# Shaping a nanobody against an antibiotic biosynthesis monooxygenase

The target was an antibiotic biosynthesis monooxygenase from Oceanospirillaceae.

Target sequence: MHTTLNATAANLNNSFEIIALQFRADVDFAAQETAMANLNAVVQTAEGFKSRDYYYSEENGHWIEFIVWENEAAAKAASKAMMRNDEAIAVFCLVDEKTMLFSHYQHKGGIAA

Starting nanobody, numbered sequentially along the chain: EVKLVESGGGLVQPGGSLRLSCAASGFTSNTRMMAWYRQTPGKQRDLVADILSSGITYYGDSVKGRFTISRDNTKNTVYLQMNSLKPEDTAVYYCTAKWLTAGGGIRVERSWGQGTQVTVSS

A model of the two together, with the target as the first chain:
């Protein structure tokens, strides 16, 4: 039996936050890019923050964020802090709220090249 | 229960001014975006201006330089100063708020006022 770096007990407890959204039709793409980048400052100092990546699809005009938290408690605490954060509100006010999907996931497997 | 009540609408001649007010109640904090939208019959509501708790503002292109949004957090009130009014500014003006709530994650909440009529005609 052997363990890889990707299978530590700490990694098994990580919470994976995935958000899918579109911005309002009146928000140009440069403003969308700026808004998505501004969320880095919101999360990067939060306790338990591990990583944030975000992606855009020209095919359907959607953004996806992938945020890794140390555990679910850290993810939920960060969500509470966002309720009082003007920078987070400024970003999410540009979102078409009916398009937003937000969930937390546990890692269940993967492979690497 | 969040409530937004607009006031200050009316009839004004071209080139005139009006000041709209929106009184907000039912919020537990001032951390929210407040905005004015306007709507003419048969059209979607259009953004006029918005303002964050910090005082950062955005304006629609057709109103830049003529309209000023401001907020008084001690009175839970947002204002729209409308100067140099034109007939195309005629619409129902709606106050709205957006804020974030926690649940299983982040949710965006929105509330609308009932609207106030602004009519610009000679």

All structures and binding outcomes here were computed rather than measured, and reflect how a prediction model judged each variant's interface.

## The CDR3 and CDR1 contacts

The verdict on V108M was reduced predicted binding. In the binder's CDR3 loop, Val108 had rested against the target's Glu97 and Met100, but with methionine there the binder could not be placed reliably. The longer side chain may have needed more room than this spot offered.

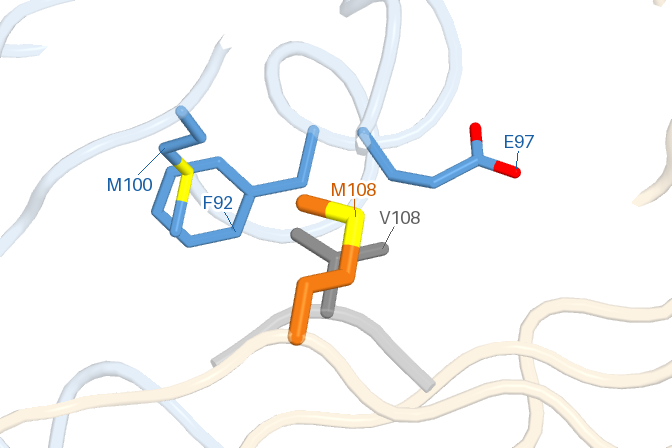
V108M beside target Phe92, Glu97 and Met100, with the old side chain in gray, the new one in orange and the target's residues in blue. Only one of the repeated predictions is pictured each time, with dashes for its possible hydrogen bonds; some don't hold up in repeat predictions, and the text doesn't count them.

Following T31L in CDR1, the modelled complex showed impaired binding. Thr31 had touched the target's Arg84 and Ile89. Leucine added bulk and removed a hydroxyl, but the variant's placement was too uncertain to show which mattered.

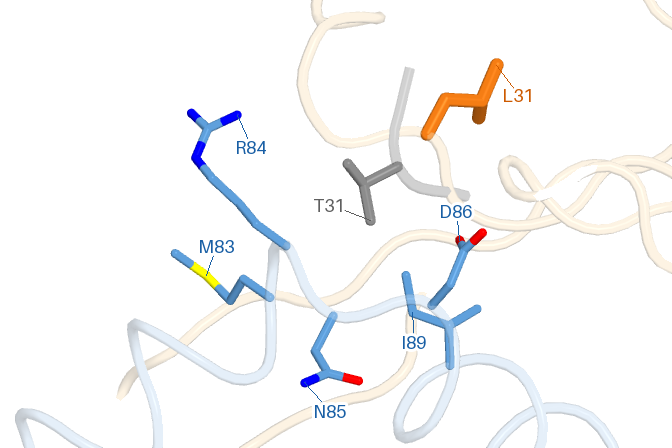
T31L laid onto the earlier design's pose, near target Arg84, Asp86 and Ile89.

The predicted consequence of I106Y in CDR3 was a loss of binding. Ile106 had nestled among the target's Ser79, Met82 and Phe102, whereas the variant gave no dependable complex. This largely greasy patch may have been a poor match for a broad ring with a polar tip.

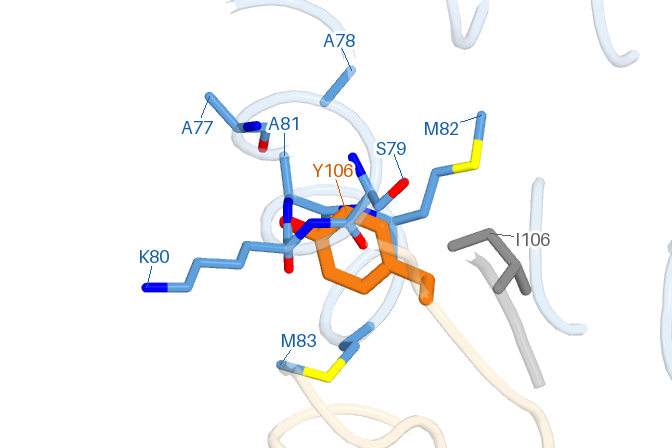
I106Y overlaid on the earlier pose, near target Ser79, Met82 and Met83.

With M33N in CDR1, binding was expected to be poorer. Met33 had lain against the target's Cys93, a nonpolar contact that a shorter, polar asparagine would probably struggle to replace. No convincing arrangement emerged, and the starting sequence remained the best design so far.

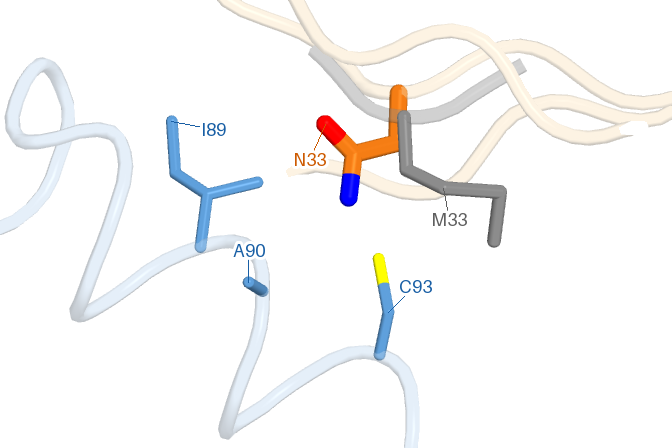
M33N with target Ile89, Ala90 and Cys93.

Computed against the starting design, A102L in CDR3 was strongly positive for binding. Alanine had reached only the target's Met83, while leucine also met Ser79 and Lys80, plausibly covering more of that helix. Elsewhere, binder Arg32 gained a hydrogen bond to the backbone of target Met83 and contact with Ile89, and binder Asp50 formed a salt bridge with target Arg24. Binder Thr31 let go of target Arg84, and binder Ser54 lost its hydrogen bonding to target Asp86. The change was carried forward.

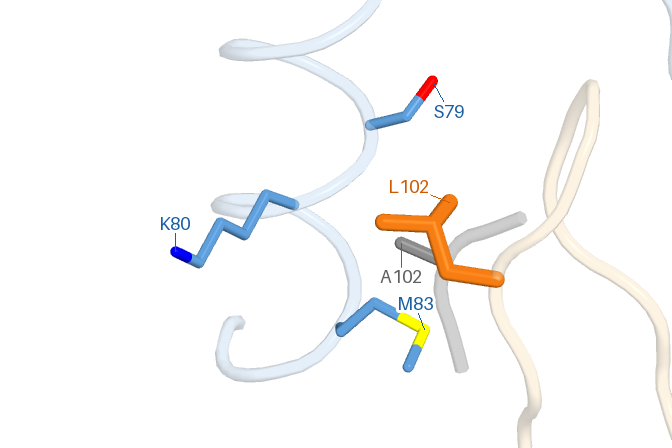
A102L with target Ser79, Lys80 and Met83.

The call for R32K in CDR1 was that predicted binding went up. Lysine kept the positive charge and the contact with target Ile89, but gave up arginine's hydrogen bond to the backbone of target Met83. The contacts alone did not explain the gain. R32K joined A102L in the best design so far.

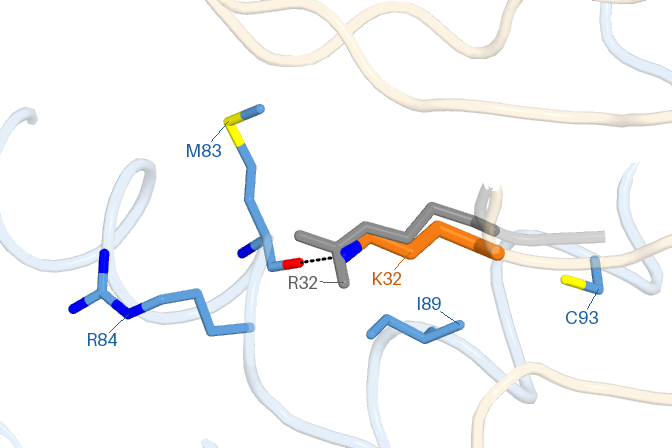
R32K with target Met83, Arg84, Ile89 and Cys93.

## CDR2 beside the target's Asp86

For S54T, the computed verdict was reduced binding. The binder's Ser54 had only grazed target Asp86, and threonine settled more fully against it. An extra methyl group may have been an unhelpful neighbor for a carboxylate that prefers water. Serine stayed.

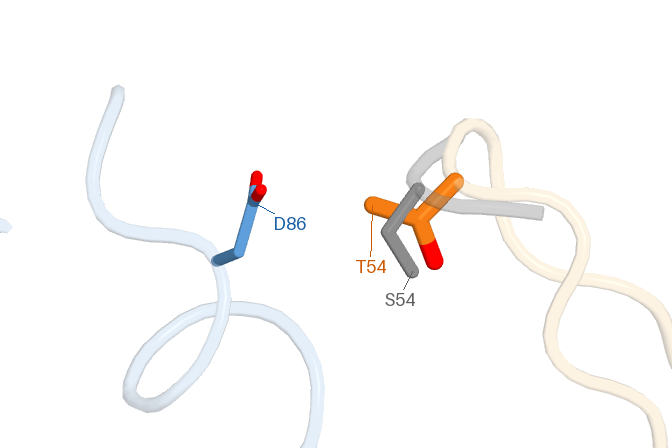
S54T beside target Asp86.

## CDR3 and its surroundings

Following L100D, the complex showed severely impaired binding in the prediction. The binder's Leu100 had sat against target Met83 and Phe92, and the variant had no trustworthy placement. Burying a charge among such hydrophobic residues is usually costly, which probably accounted for the loss.

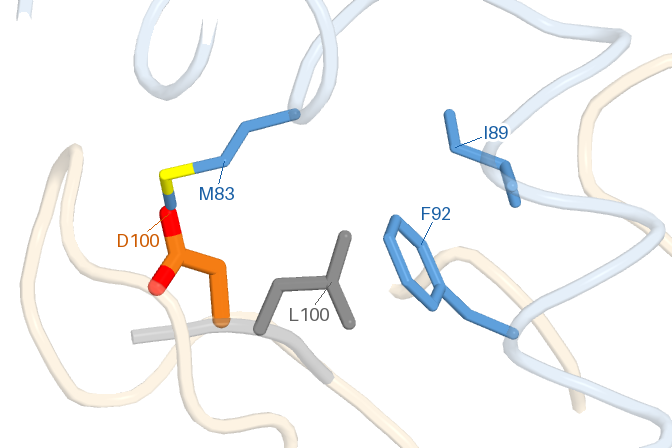
L100D laid onto the earlier pose, with target Met83, Ile89 and Phe92.

The modelled consequence of I106M was a large loss of binding. By now the binder's Ile106 touched target Ser79, Met82, Met83, Phe92 and Phe102, and methionine left the docking uncertain. Since methionine is also hydrophobic, this suggested that isoleucine's compact, branched shape mattered, in keeping with the tyrosine result.

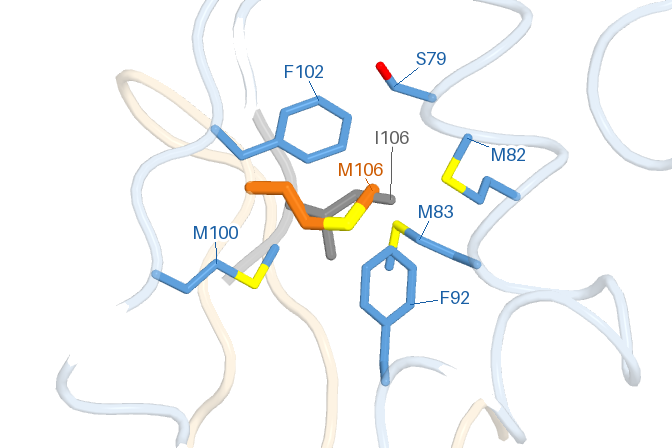
I106M among target Ser79, Met82, Met83, Phe92 and Phe102.

With R110Q, binding was expected to be far poorer. Glutamine still touched the target's Glu97 but could not reproduce arginine's salt bridge, and binder Val108 lost contact with target Met100. Proximity without the positive charge was apparently not enough.

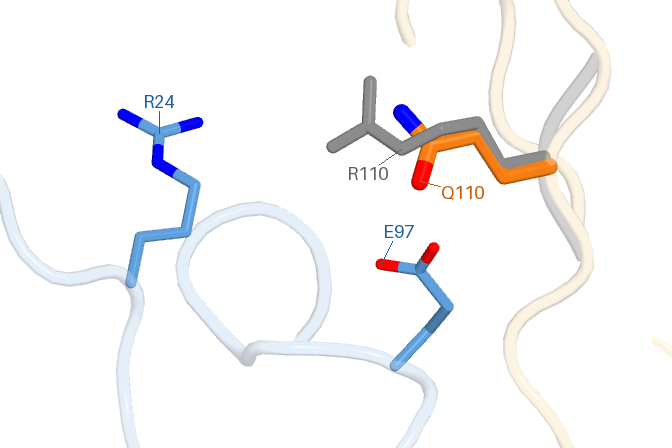
R110Q with target Arg24 and Glu97.

Computed against the best design so far, D50G in CDR2 together with K98V and I106L in CDR3 was strongly negative for binding. Gly50 lost the salt bridge to target Arg24. Lys98, though close to that same positive arginine, had paired with target Glu97 and hydrogen-bonded to the backbone of Cys93 and Val95; valine merely touched Cys93. Leu106 kept only target Phe92 and Phe102 from isoleucine's partners.

Binder Gly104 also lost its backbone hydrogen bond to target His104, and binder Leu52 moved from target Ala90 and Cys93 to Asp86. New contacts from binder Tyr37 to target Arg24 and binder Ser54 to target Asp86 did not compensate. No single change could be blamed, and none was kept.

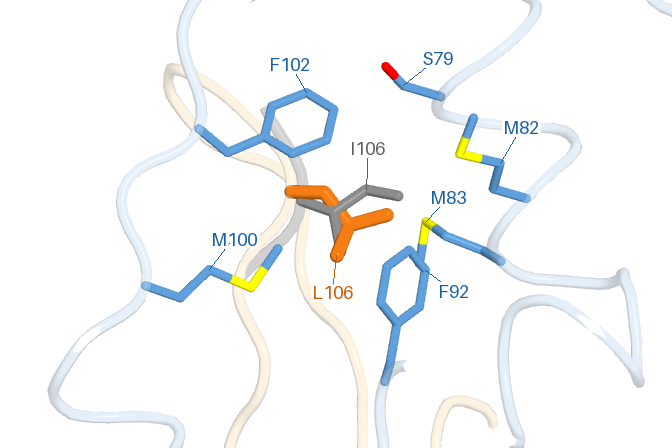
I106L among target Ser79, Met82, Met83, Phe92 and Phe102.

## CDR2 and the charged rim

The call for Y58R was that modelled binding went up. The binder's Tyr58 had no consistent partner, whereas arginine formed a salt bridge with target Asp26 and leaned on Leu94. Those gains seemingly outweighed both the nearby positive charge of target Arg24 and a lost contact between binder Val108 and target Phe92. The best design so far now carried R32K, Y58R and A102L.

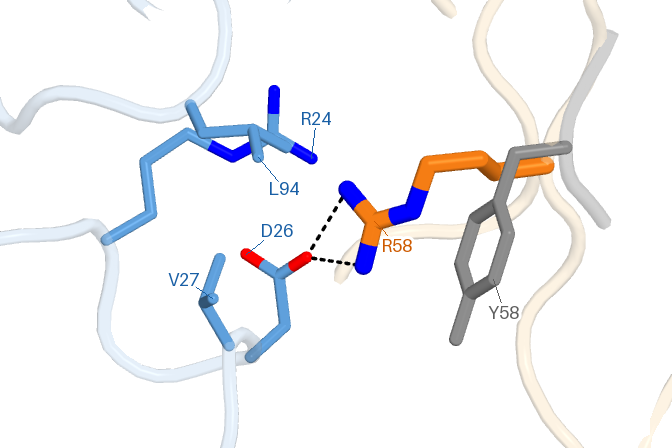
Y58R with target Arg24, Asp26, Val27 and Leu94.

The verdict on L52G and R58F, combined with R110T in CDR3, was sharply reduced predicted binding. Leu52 had covered target Ala90 and Cys93, while the two binder arginines had paired with target Asp26 and Glu97. The variant could not be docked with confidence. It removed hydrophobic packing and charge pairing at once, so their separate costs stayed unknown.

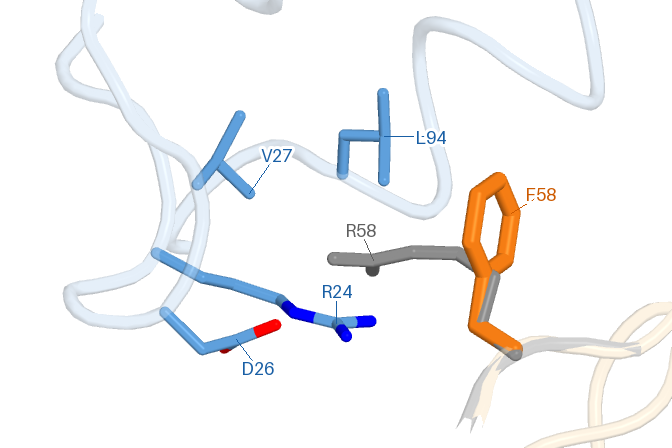
R58F overlaid on the earlier pose, with target Arg24, Asp26, Val27 and Leu94.

Following S54M, the computed complex showed greatly impaired binding. Where serine had just brushed target Asp86, methionine yielded no reliable structure of the pair. Taken with the threonine result, this hinted that added nonpolar bulk was unwelcome at this acidic edge.

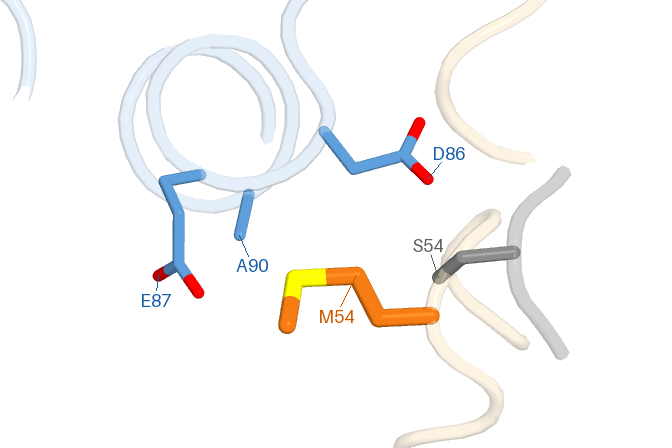
S54M with target Asp86, Glu87 and Ala90.

For I56R, the predicted consequence was essentially no difference in binding. Isoleucine had made no lasting contact, while arginine formed a salt bridge with target Glu87, and binder Tyr37 gained a hydrogen bond to target Arg24. These pairings may have done little more than replace interactions with water. The variant was set aside.

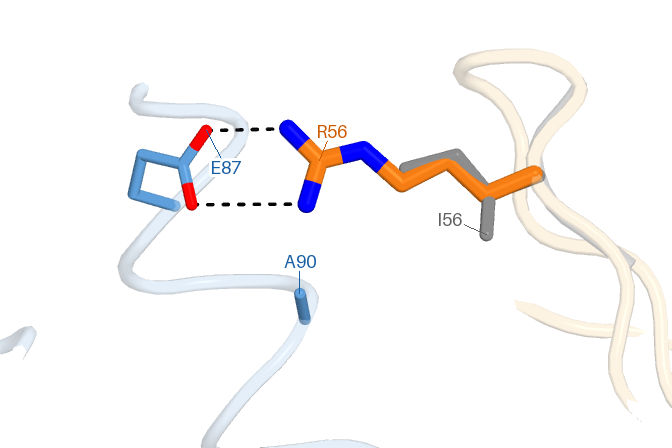
I56R with target Glu87 and Ala90.

## Across the three loops

With S29D in CDR1, binding was expected to be comparable. Neither serine nor aspartate engaged the target steadily, which fitted the flat result. The best design so far stayed as it was.

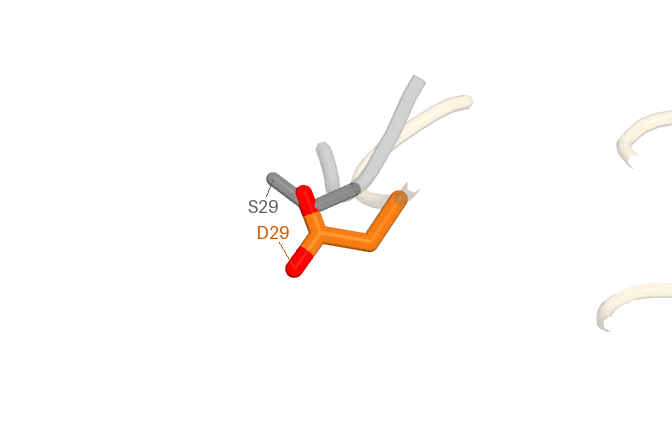
S29D, with no target residue near enough to draw.

Computed against that design, D50E in CDR2 with L100G and G104S in CDR3 was strongly negative for binding. Asp50 had paired with target Arg24, Leu100 had met target Met83 and Phe92, and Gly104 had made a backbone hydrogen bond to target His104. The variant's position on the target was unresolved. Losing the leucine was a plausible cause, but so were lengthening the acid and restricting the loop's backbone.

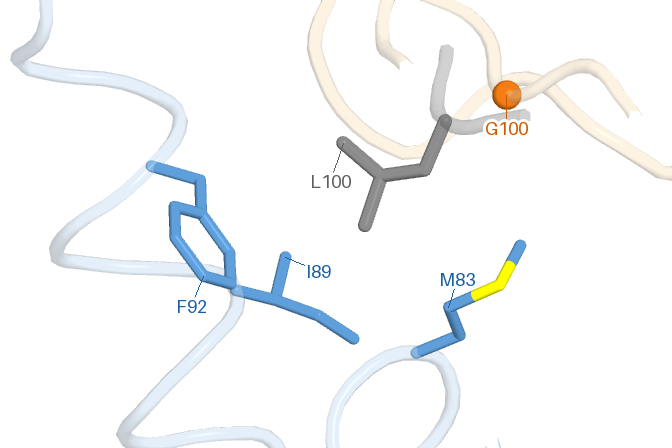
L100G laid onto the earlier pose, with target Met83, Ile89 and Phe92.

The call for S29F was that predicted binding went far down. Like serine, phenylalanine made no persistent target contact, yet the whole binder shifted. Its Met33 moved from target Cys93 to Ile89 and Ala90, and its Leu52 picked up target Asp86. Binder Lys32 lost target Ile89, and framework Leu47 lost target Asp26. The ring may have acted indirectly, by reshaping CDR1.

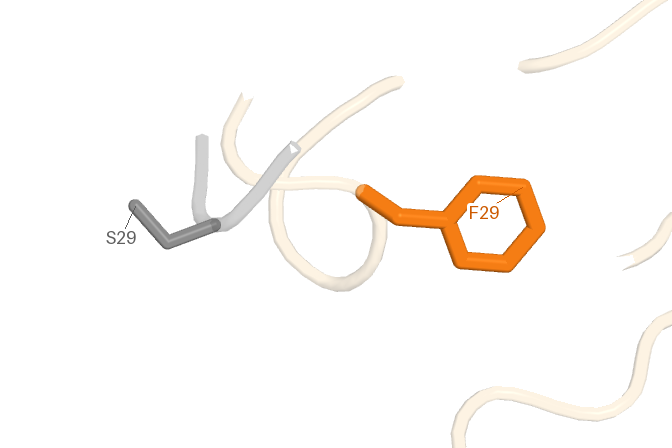
S29F with the old binder laid onto the new pose and no target residue close enough to show.

The verdict on S29D, S54D and I56R together was improved predicted binding. Asp29 still had no regular partner. Asp54 pressed against target Asp86, which serine had only skimmed, despite their like charges. Arg56, replacing an unengaged isoleucine, paired with target Glu87 and this time also hydrogen-bonded to the backbone of Asp86. Binder Lys98 added packing against target Cys93.

S29D and I56R had each been neutral alone, suggesting that the gain depended on S54D or on the changes acting together. S54D was never tried by itself, so the credit could not be divided. All three were kept.

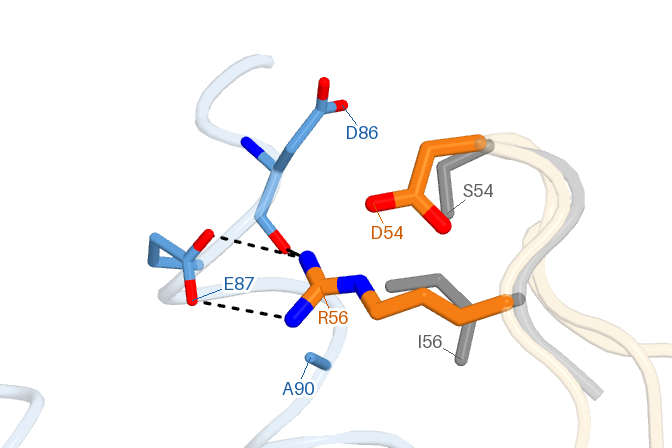
I56R and S54D with target Asp86, Glu87 and Ala90.

## The whole interface

That variant was the best overall, carrying S29D, R32K, S54D, I56R, Y58R and A102L. Its interface was modelled with confidence, and its predicted binding was far better than the starting design's.

Final sequence: EVKLVESGGGLVQPGGSLRLSCAASGFTDNTKMMAWYRQTPGKQRDLVADILSDGRTRYGDSVKGRFTISRDNTKNTVYLQMNSLKPEDTAVYYCTAKWLTLGGGIRVERSWGQGTQVTVSS

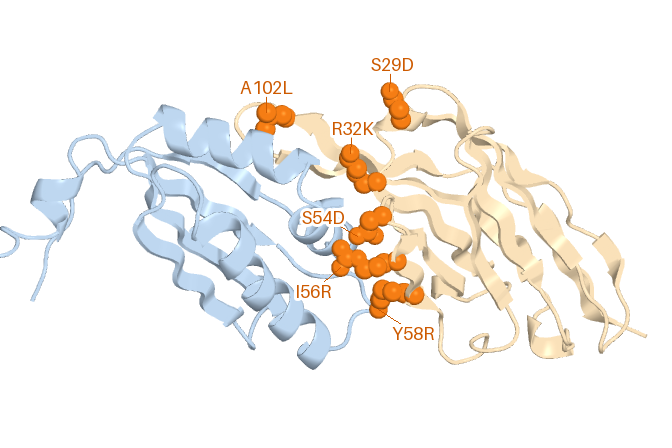
The final complex, with the target in pale blue, the binder in pale orange and side chains that differ from the start as orange spheres.

The predictions favored a hydrophobic CDR3 fitted to the target's patch around Met82, Met83, Phe92 and Phe102. That meant leucine at binder position 100, leucine over alanine at 102 and isoleucine at 106, with valine at 108 beside target Met100. Binder Met33 and Leu52 extended the nonpolar contact to target Cys93, and lysine was preferred to arginine at 32, against target Ile89.

Around that core, they favored mostly complementary charges: binder Arg110 and Lys98 at target Glu97, binder Asp50 at target Arg24, and binder Arg58 at target Asp26. Of these, single changes directly supported Arg110 and Arg58. Binder Arg56, facing target Glu87, featured in a gain only alongside Asp29 and Asp54.

On the binder, the predictions argued against an acid at 100, asparagine at 33, tyrosine or methionine at 106, a neutral replacement for Arg110, and extra nonpolar bulk at 29, 31, 54 or 108. They favored keeping the core's close-fitting shapes, extending its reach at 102 and meeting the target's rim with charged side chains.